# Tuning an antibody Fv against a Pseudomonadaceae nitrite transporter

The surface this Fv covers has two main parts: a short N-terminal helix with exposed charged and hydrophobic side chains, and a β-strand with a basic loop leading into it. The target is a nitrite transporter from Pseudomonadaceae, or possibly one domain of it. All structures and binding outcomes here are computed predictions, not experimental measurements.

Target: MNIDKYTLGAYVEGGRLWPHVDCYGLVLEVRRDLGLPDWPEWAEMRKADGGFARACEEMIQTSVTRCAAEHGAVAAAYRGRVQDHVAIVLEVAGALEVLEINPKRNVSLTPLRRFERRFSRVEYYR

Starting design: VH: EVQLVQSGAEVKKPGASVKVSCKASGYTIKDYIMHWVRQAPGQGLEWIGYIYPGEDLTTYRRKFQGRVTMTADTSTSTVYMELSSLRSEDTAVYYCARRISLLRENGRSYWGQGTLVTVSS VL: DVQVTQSPSSLSASVGDRVTITCRSSQSSDDDGILNDLSWYLHKPGKAPQLLIYEVSKRASGVPDRFSGSGSGTDFTLTISSLQPEDFATYYCQQDLAGKWTFGQGTKVEIK

Predicted structure:
């Protein structure tokens, strides 16, 4: 898989059209490139009104399977009780890395353990 | 071995267009971002834009929007940059450059040899 | 648009001198080690630019260890610890943000 494409991403809150995406939009694009089943786009979900957290909880309860951190797994990251962020795990050069997008930092690739230290809890789903 | 070989020098009149080619070997062009950069005489390096052939995704510096078109032909492993409505200030050496792969190459950058485009009446 | 300003615009130096070139960007480049990249290039007339430093501080393949890069946030530095005859050239910093490249205006290093 060529991940250099993802460095072209530009953060847009609620964005779902590559290369203008938010954290969930990036996950959807990577899943599409991996040939994985489509997930709902949730085009109107936003973090600020709690809609993103509610949509993530609904998917966890109905549509996805919890797994270990592995290539293609979605990382659901929590700060306290709040589902705060999603990212995707990729195997890169024999190591697991987390691909994510954030408003100021834009697209980044972070070693799995360093990513996990930024949040109170991270769970993985497929 | 990765190589980028550009087309030869061009002389054009104001108002014309130029299409510079960059033929790639040693890798699959649809997998990598290709940038175009120019340097006018006495000036610094200036980014023009990029193309990602795998998604036919292009982005151009605002200064060039509307005058530049980048395309790729994966069957010949060639990327093109076309600049229209040429002016004397477009006289420059034009380079294609492949971005460092963050994950596949340890600190290697590949540039074409440059193509001189001269715009004169 | 991102703005990148180098200092100085030119300098004169002798072989063996320590040379420092600075670069300031209007947009931060140090959030992670991989994706919002700050690079340094060497450019001689008639040749393509040559990558020296990428990801702020990593030397490109084949680049001598007299070249080092440092910095964080918006302020970055290229250091040549002991200038060699082949180092007389123009140097550019370059920021890559989401595939958009911005070059500094260049720093010409001339023989004294």
């Amino acid at each position: 898989m060529n991940i250099d494409k993802y460095t072209l991403g530009a953060y847009v809150e609620g964005g779902r059209l590559w290369p203008h995406v938010d954290c969930y939009g990036l996950v959807l694009e990577v899943r599409r490139d991996l040939g994985l089943p489509d997930w709902p786009e949730w085009a109107e979900m936003r973090k600020a009104d709690g809609g993103f957290a509610r949509a993530c909880e609904e998917m966890i309860q109905t549509s996805v399977t919890r797994c270990a951190a592995e290539h293609g797994a979605v990382a659901a990251a929590y700060r306290g009780r709040v589902q705060d962020h999603v990212a995707i795990v990729l195997e890169v050069a024999g190591a697991l890395e987390v691909l994510e997008i954030n408003p100021k930092r834009n697209v980044s690739l972070t070693p799995l353990r360093r990513f996990e230290r930024r949040f109170s809890r991270v769970e993985y789903y497929r | 071995e990765v190589q980028l070989v550009q087309s030869g020098a061009e002389v054009k009149k104001p108002g014309a267009s130029v299409k510079v080619s960059c033929k790639a070997s040693g890798y699959t062009i649809k997998d990598y971002i290709m940038h175009w950069v120019r340097q006018a005489p006495g000036q610094g390096l200036e980014w023009i834009g990029y193309i990602y052939p795998g998604e036919d995704l292009t982005t151009y510096r605002r200064k060039f929007q509307g005058r530049v078109t980048m395309t790729a032909d994966t069957s010949t492993s060639t990327v093109y940059m076309e600049l229209s409505s040429l002016r004397s200030e477009d006289t420059a050496v034009y380079y294609c450059a492949r971005r460092i792969s963050l994950l596949r190459e340890n600190g290697r950058s590949y540039w074409g040899q440059g193509t001189l485009v001269t715009v004169s009446s | 648009d991102v703005q990148v300003t180098q200092s100085p615009s030119s300098l004169s130096a002798s072989v063996g001198d320590r040379v420092t070139i600075t670069c300031r960007s209007s947009q931060s480049s140090d959030d992670d080690g991989i994706l919002n990249d700050l690079s340094w290039y060497l450019h001689k007339p008639g040749k393509a630019p040559q990558l020296l430093i990428y990801e702020v501080s990593k030397r490109a393949s084949g680049v001598p260890d007299r070249f080092s890069g440092s910095g964080s946030g918006t302020d970055f530095t290229l250091t040549i610890s002991s200038l060699q005859p082949e180092d007389f050239a123009t140097y550019y910093c370059q920021q890559d943000l989401a595939g958009k490249w911005t070059f500094g205006q260049g720093t010409k290093v001339e023989i004294k």

Binder residues carry H: or L: for the heavy or light chain, and target residues have no prefix. Numbering is sequential along each chain. Every variant is made from, and compared with, the best design so far, called the parent.

At the start, H:I33, H:Y50 and H:Y52 gather around L8 on the helix, and H:E55 forms a salt bridge with K5. CDR-L1 covers the strand, with L:L35 lying against V107, S108 and L109 as well as T7 of the helix.

## Around the helix and strand

The first variant combines H:Y52F and H:L57D in CDR-H2, and it is a poorer predicted binder. In the parent, H:Y52 rests against K5 and L8, and H:L57 against P19. Losing the tyrosine hydroxyl or placing a carboxylate beside a nonpolar proline could each be costly, but the variant cannot be placed reliably on the target, so the cause stays open.

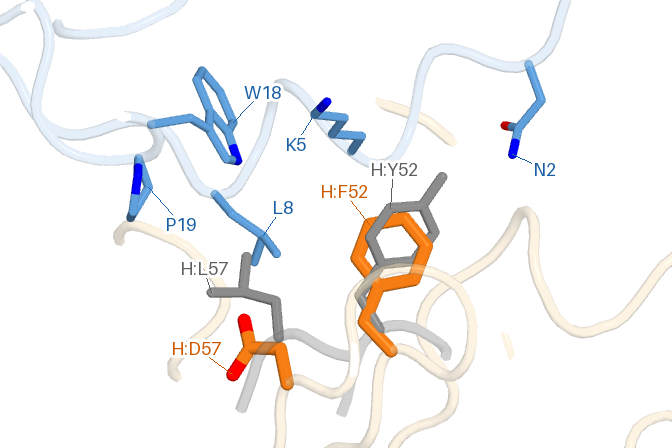
H:Y52F and H:L57D near K5, L8 and P19, with old side chains in gray, new ones in orange and target residues in blue. In every panel, a dashed line is a polar contact in that particular model; the text counts only contacts that most of the models share.

Pairing L:D31Y in CDR-L1 with L:G99L in CDR-L3 is predicted to diminish binding. L:D31 originally lies against R105, while L:G99 only grazes T7 and L8. Both changes add bulk, and one removes an acid beside an arginine. Crowding and poorer charge matching are plausible, though no trustworthy bound structure is available to show either.

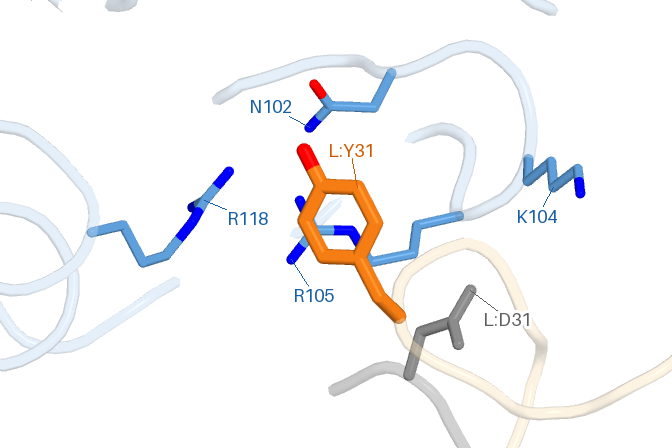
L:D31Y near K104 and R105, with the variant laid onto the parent's pose.

With H:D31W in CDR-H1 and H:L103I in CDR-H3, the modelled interaction gets weaker. The parent has a backbone hydrogen bond between H:D31 and N2, and H:L103 touches L109. A large indole or a β-branched isoleucine might fit badly, but the new binding geometry is too uncertain to say. The starting design remains the parent.

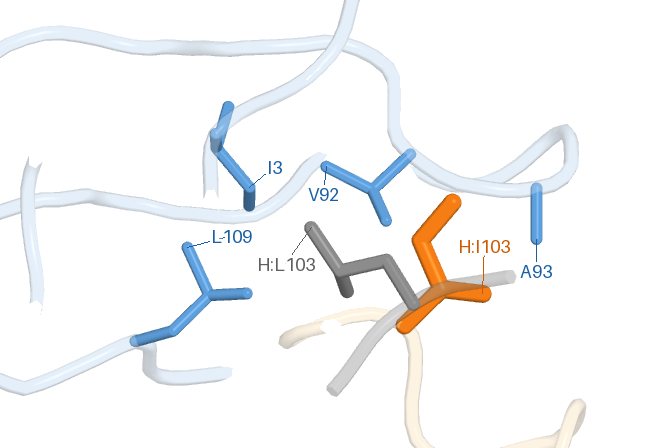
H:L103I shown with I3, V92 and L109.

The light-chain pair L:G33S and L:L97Y is predicted to stabilize the complex. Neither original residue has a steady contact. In CDR-L1, the new L:S33 hydrogen-bonds to the V107 backbone and sits against S108, whereas L:Y97 in CDR-L3 still has no lasting partner. Elsewhere, H:E55 gains a hydrogen bond to W18. A small hydroxyl suits exposed strand backbone, which makes the serine the likelier contributor, although it is not tested alone. Both changes carry forward.

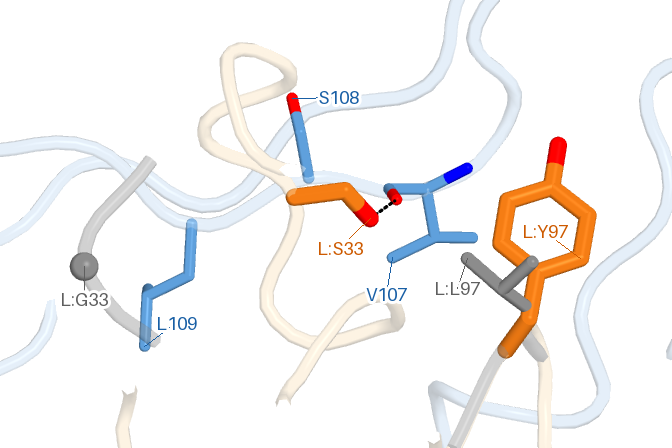
L:G33S and L:L97Y with V107, S108 and L109, the old binder laid onto the new pose.

H:Y52H, made alone, leaves predicted binding about where it was and is not kept. Histidine covers K5 and L8 as tyrosine does, suggesting that a smaller flat ring can do the same job. H:E55 gains contact with L8, while L:S33 and L:L35 lose contacts with V107.

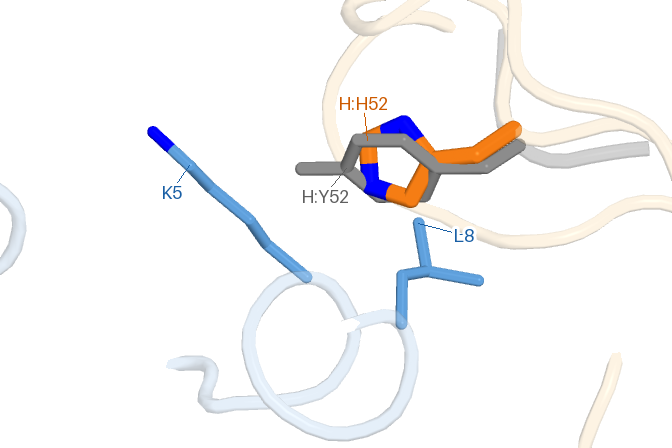
H:Y52H beside K5 and L8.

## CDR-L1 and the heavy-chain loops

L:L35S makes a far better predicted binder. The parent's leucine offers only packing against T7 and V107. Serine keeps both contacts, hydrogen-bonds to N106 and to the V107 backbone, and pairs its own main chain with that of V107. On the helix, H:S101 and H:L102 gain hydrogen bonds to D4 as H:I33 lets go of it.

The likely explanation is that a small polar side chain lets CDR-L1 settle along the strand and satisfy backbone groups, which a leucine side chain cannot do. This variant becomes the parent.

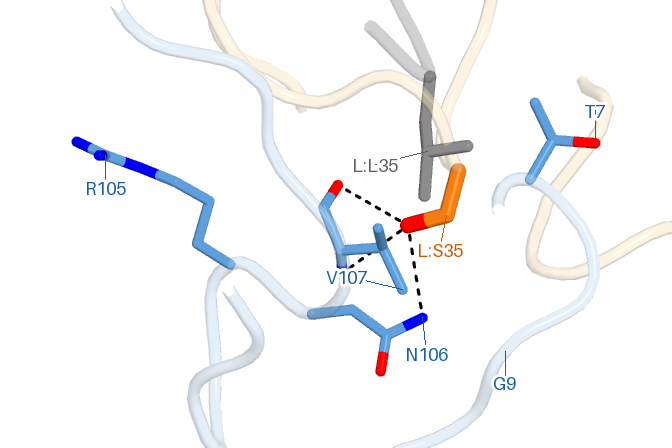
L:L35S among T7, N106 and V107.

Next come H:L102W and L:D32S, which together have little effect on expected affinity. The tryptophan retains the leucine's contact with I3 and its backbone hydrogen bond to D4, but loses T7. L:D32 gives up a salt bridge with R114 and main-chain pairing with L109, and its replacement hydrogen-bonds to R105 instead. Gains and losses may cancel, and the parent stays.

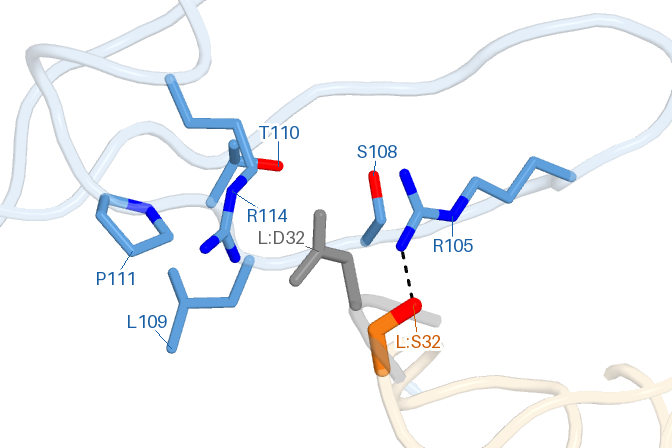
L:D32S with R105, L109 and R114.

Combining H:D31G with L:S33N is predicted to be roughly neutral. Glycine preserves the backbone hydrogen bond to N2, which needs no side chain. Asparagine still reaches the R105 backbone but lacks the serine's additional bond to V107. Hydrogen bonding to D4 also shifts from CDR-H3 back to H:I33. Neither change is retained.

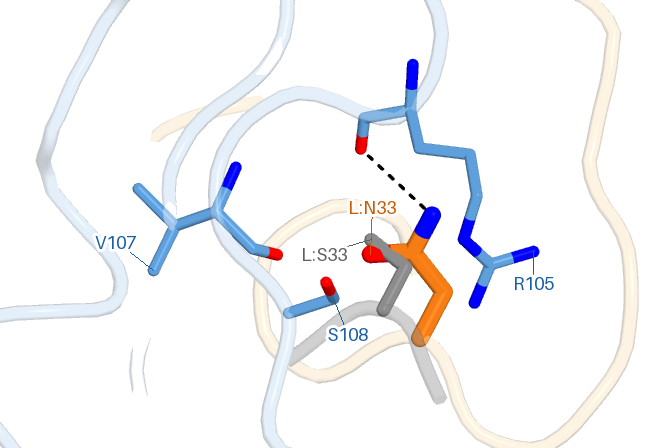
L:S33N near R105, V107 and S108.

The variant carrying H:Y52V and L:I34M is expected to reduce affinity and is dropped. Methionine keeps the isoleucine's main-chain pairing with V107 and extends its packing to I3, L99, S108 and L109. Valine, however, loses K5 and scarcely reaches L8. Uncovering that part of the helix probably outweighs any benefit from methionine, although the pair does not separate their effects.

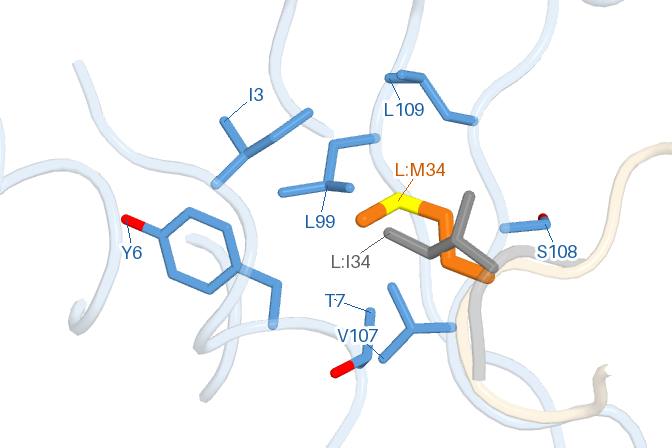
L:I34M surrounded by I3, Y6, T7, L99, V107 and L109.

On its own, H:Y52E is predicted to destabilize the complex severely, so the parent is unchanged. Glutamate might look like a partner for K5, yet it makes only glancing contact with K5 and L8. It also adds an acid near H:E55, which is already close to E29 and D33. Taken with the histidine and valine variants, this suggests that the site needs a ring lying across the leucine and the lysine's hydrocarbon stem.

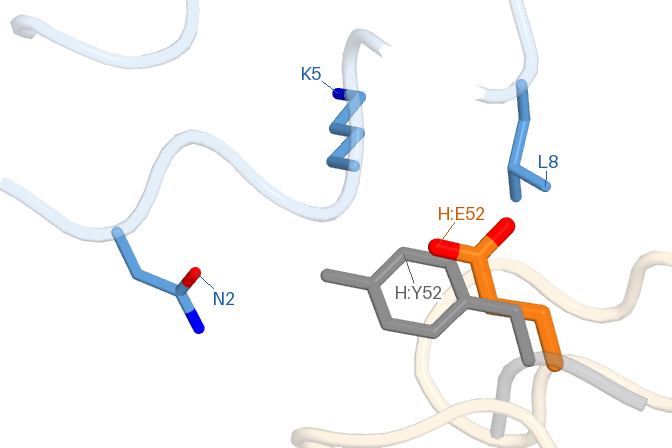
H:Y52E with N2, K5 and L8.

The modelled interaction hardly shifts with H:D31N, and the change is set aside. The backbone hydrogen bond to N2 persists, as it does with glycine, so the negative charge at this position appears dispensable.

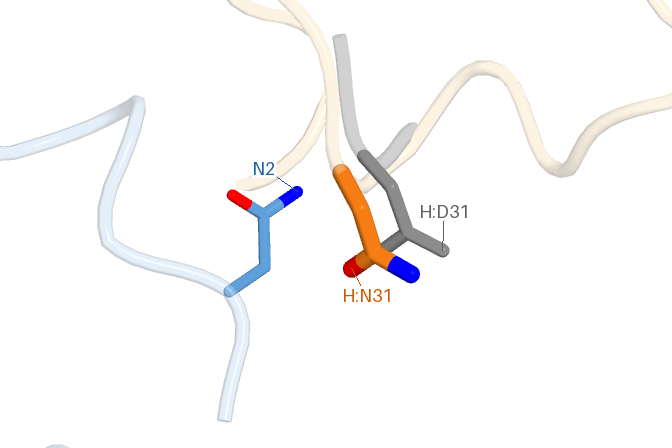
H:D31N next to N2.

## CDR-L3 and the charged rim

L:A98Q yields a poorer predicted binder and is not carried forward. Alanine sits just within reach of T7 through A10 and of N106. Glutamine makes firmer contact with A10, but L:Y97 loses the contact it now has with N106, and H:S101 and H:L102 lose their hydrogen bonds to D4, which CDR-H1 picks up. The longer side chain may nudge the Fv into a less favorable position.

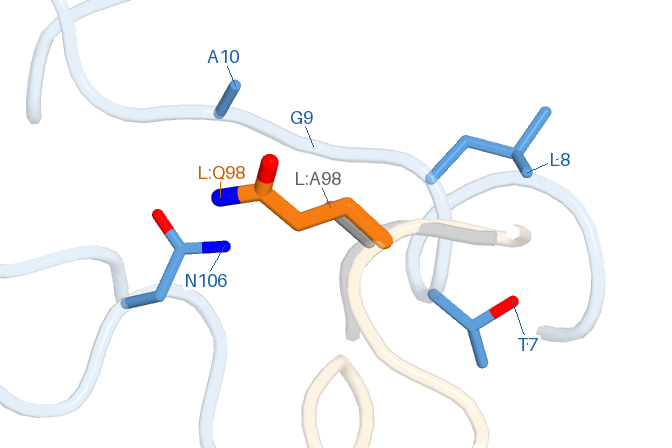
L:A98Q near T7, L8, G9, A10 and N106.

Together, H:E105D in CDR-H3 and L:D30Q in CDR-L1 are predicted to boost binding. The local contacts do not explain this: neither acid at H:105 steadily touches the target, and glutamine stays against R105 while giving up the aspartate's salt bridge. The benefit may be indirect, since H:R99 gains a salt bridge with D4 and a hydrogen bond to T7, and H:I33 regains contact with D4. Neither change can be credited alone, and both enter the new parent.

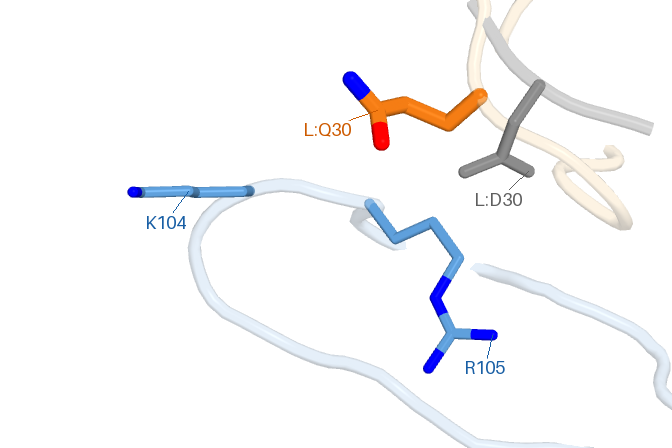
L:D30Q beside K104 and R105.

With L:G99S, the modelled interaction gets much weaker, and glycine is kept. Where glycine merely brushes T7 and L8, serine hydrogen-bonds to the backbone and side chain of T7 and presses against L8. Farther away, though, H:R99 loses its salt bridge with D4, H:S101 loses its hydrogen bond to D4, and H:L57 leaves P19. Even a small side chain here seems to shift the helix relative to the heavy chain, a reading consistent with the earlier variant containing L:G99L.

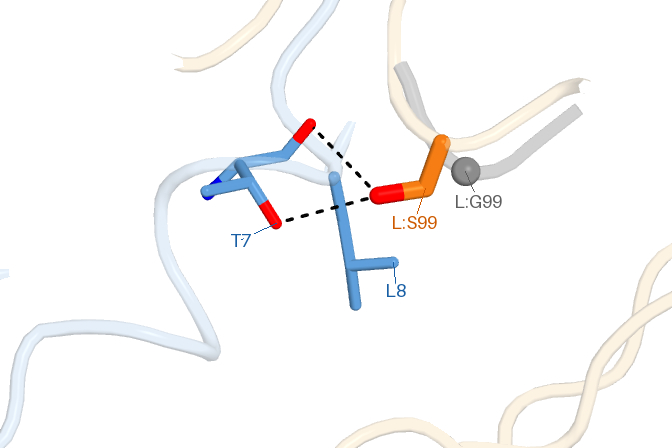
L:G99S against T7 and L8.

## The whole interface

The best design carries L:G33S, L:L97Y, L:L35S, H:E105D and L:D30Q. It is a far better predicted binder than the start, and its interface is modelled with confidence.

Final design: VH: EVQLVQSGAEVKKPGASVKVSCKASGYTIKDYIMHWVRQAPGQGLEWIGYIYPGEDLTTYRRKFQGRVTMTADTSTSTVYMELSSLRSEDTAVYYCARRISLLRDNGRSYWGQGTLVTVSS VL: DVQVTQSPSSLSASVGDRVTITCRSSQSSQDDSISNDLSWYLHKPGKAPQLLIYEVSKRASGVPDRFSGSGSGTDFTLTISSLQPEDFATYYCQQDYAGKWTFGQGTKVEIK

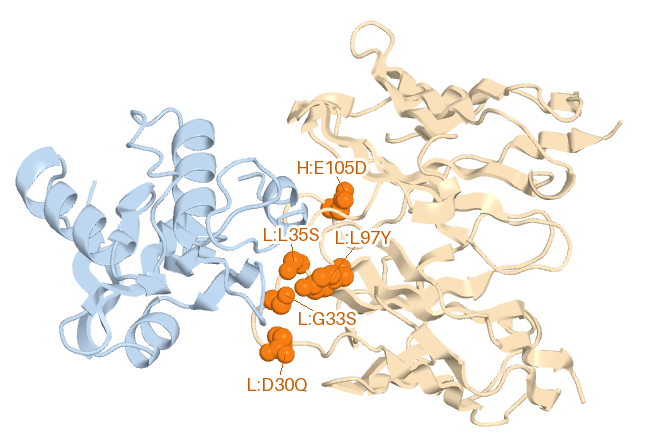
The final complex, with the target in pale blue, the binder in pale orange and side chains that differ from the start as orange spheres.

Along the strand, the predictions favor a CDR-L1 that hydrogen-bonds to the target's backbone. Serine at L:35 has the clearest support, and serine at L:33 fits the same pattern. Between them, L:I34 supplies hydrophobic packing.

On the helix, they favor a ring at H:52, either tyrosine or histidine, joining H:I33 and H:Y50 around L8. D4 is met by basic and polar side chains at H:R99, H:S101 and H:R104, while H:L102 and H:L103 cover I3. H:31 works through its backbone and tolerates asparagine and, in a paired change, glycine.

The predictions argue against an acid at H:52, probably against valine there too, and against leucine at L:35 or extra bulk at L:A98 and L:G99. At those CDR-L3 positions, added local contacts come with weaker predicted binding, so judge each change by its effect across the whole interface.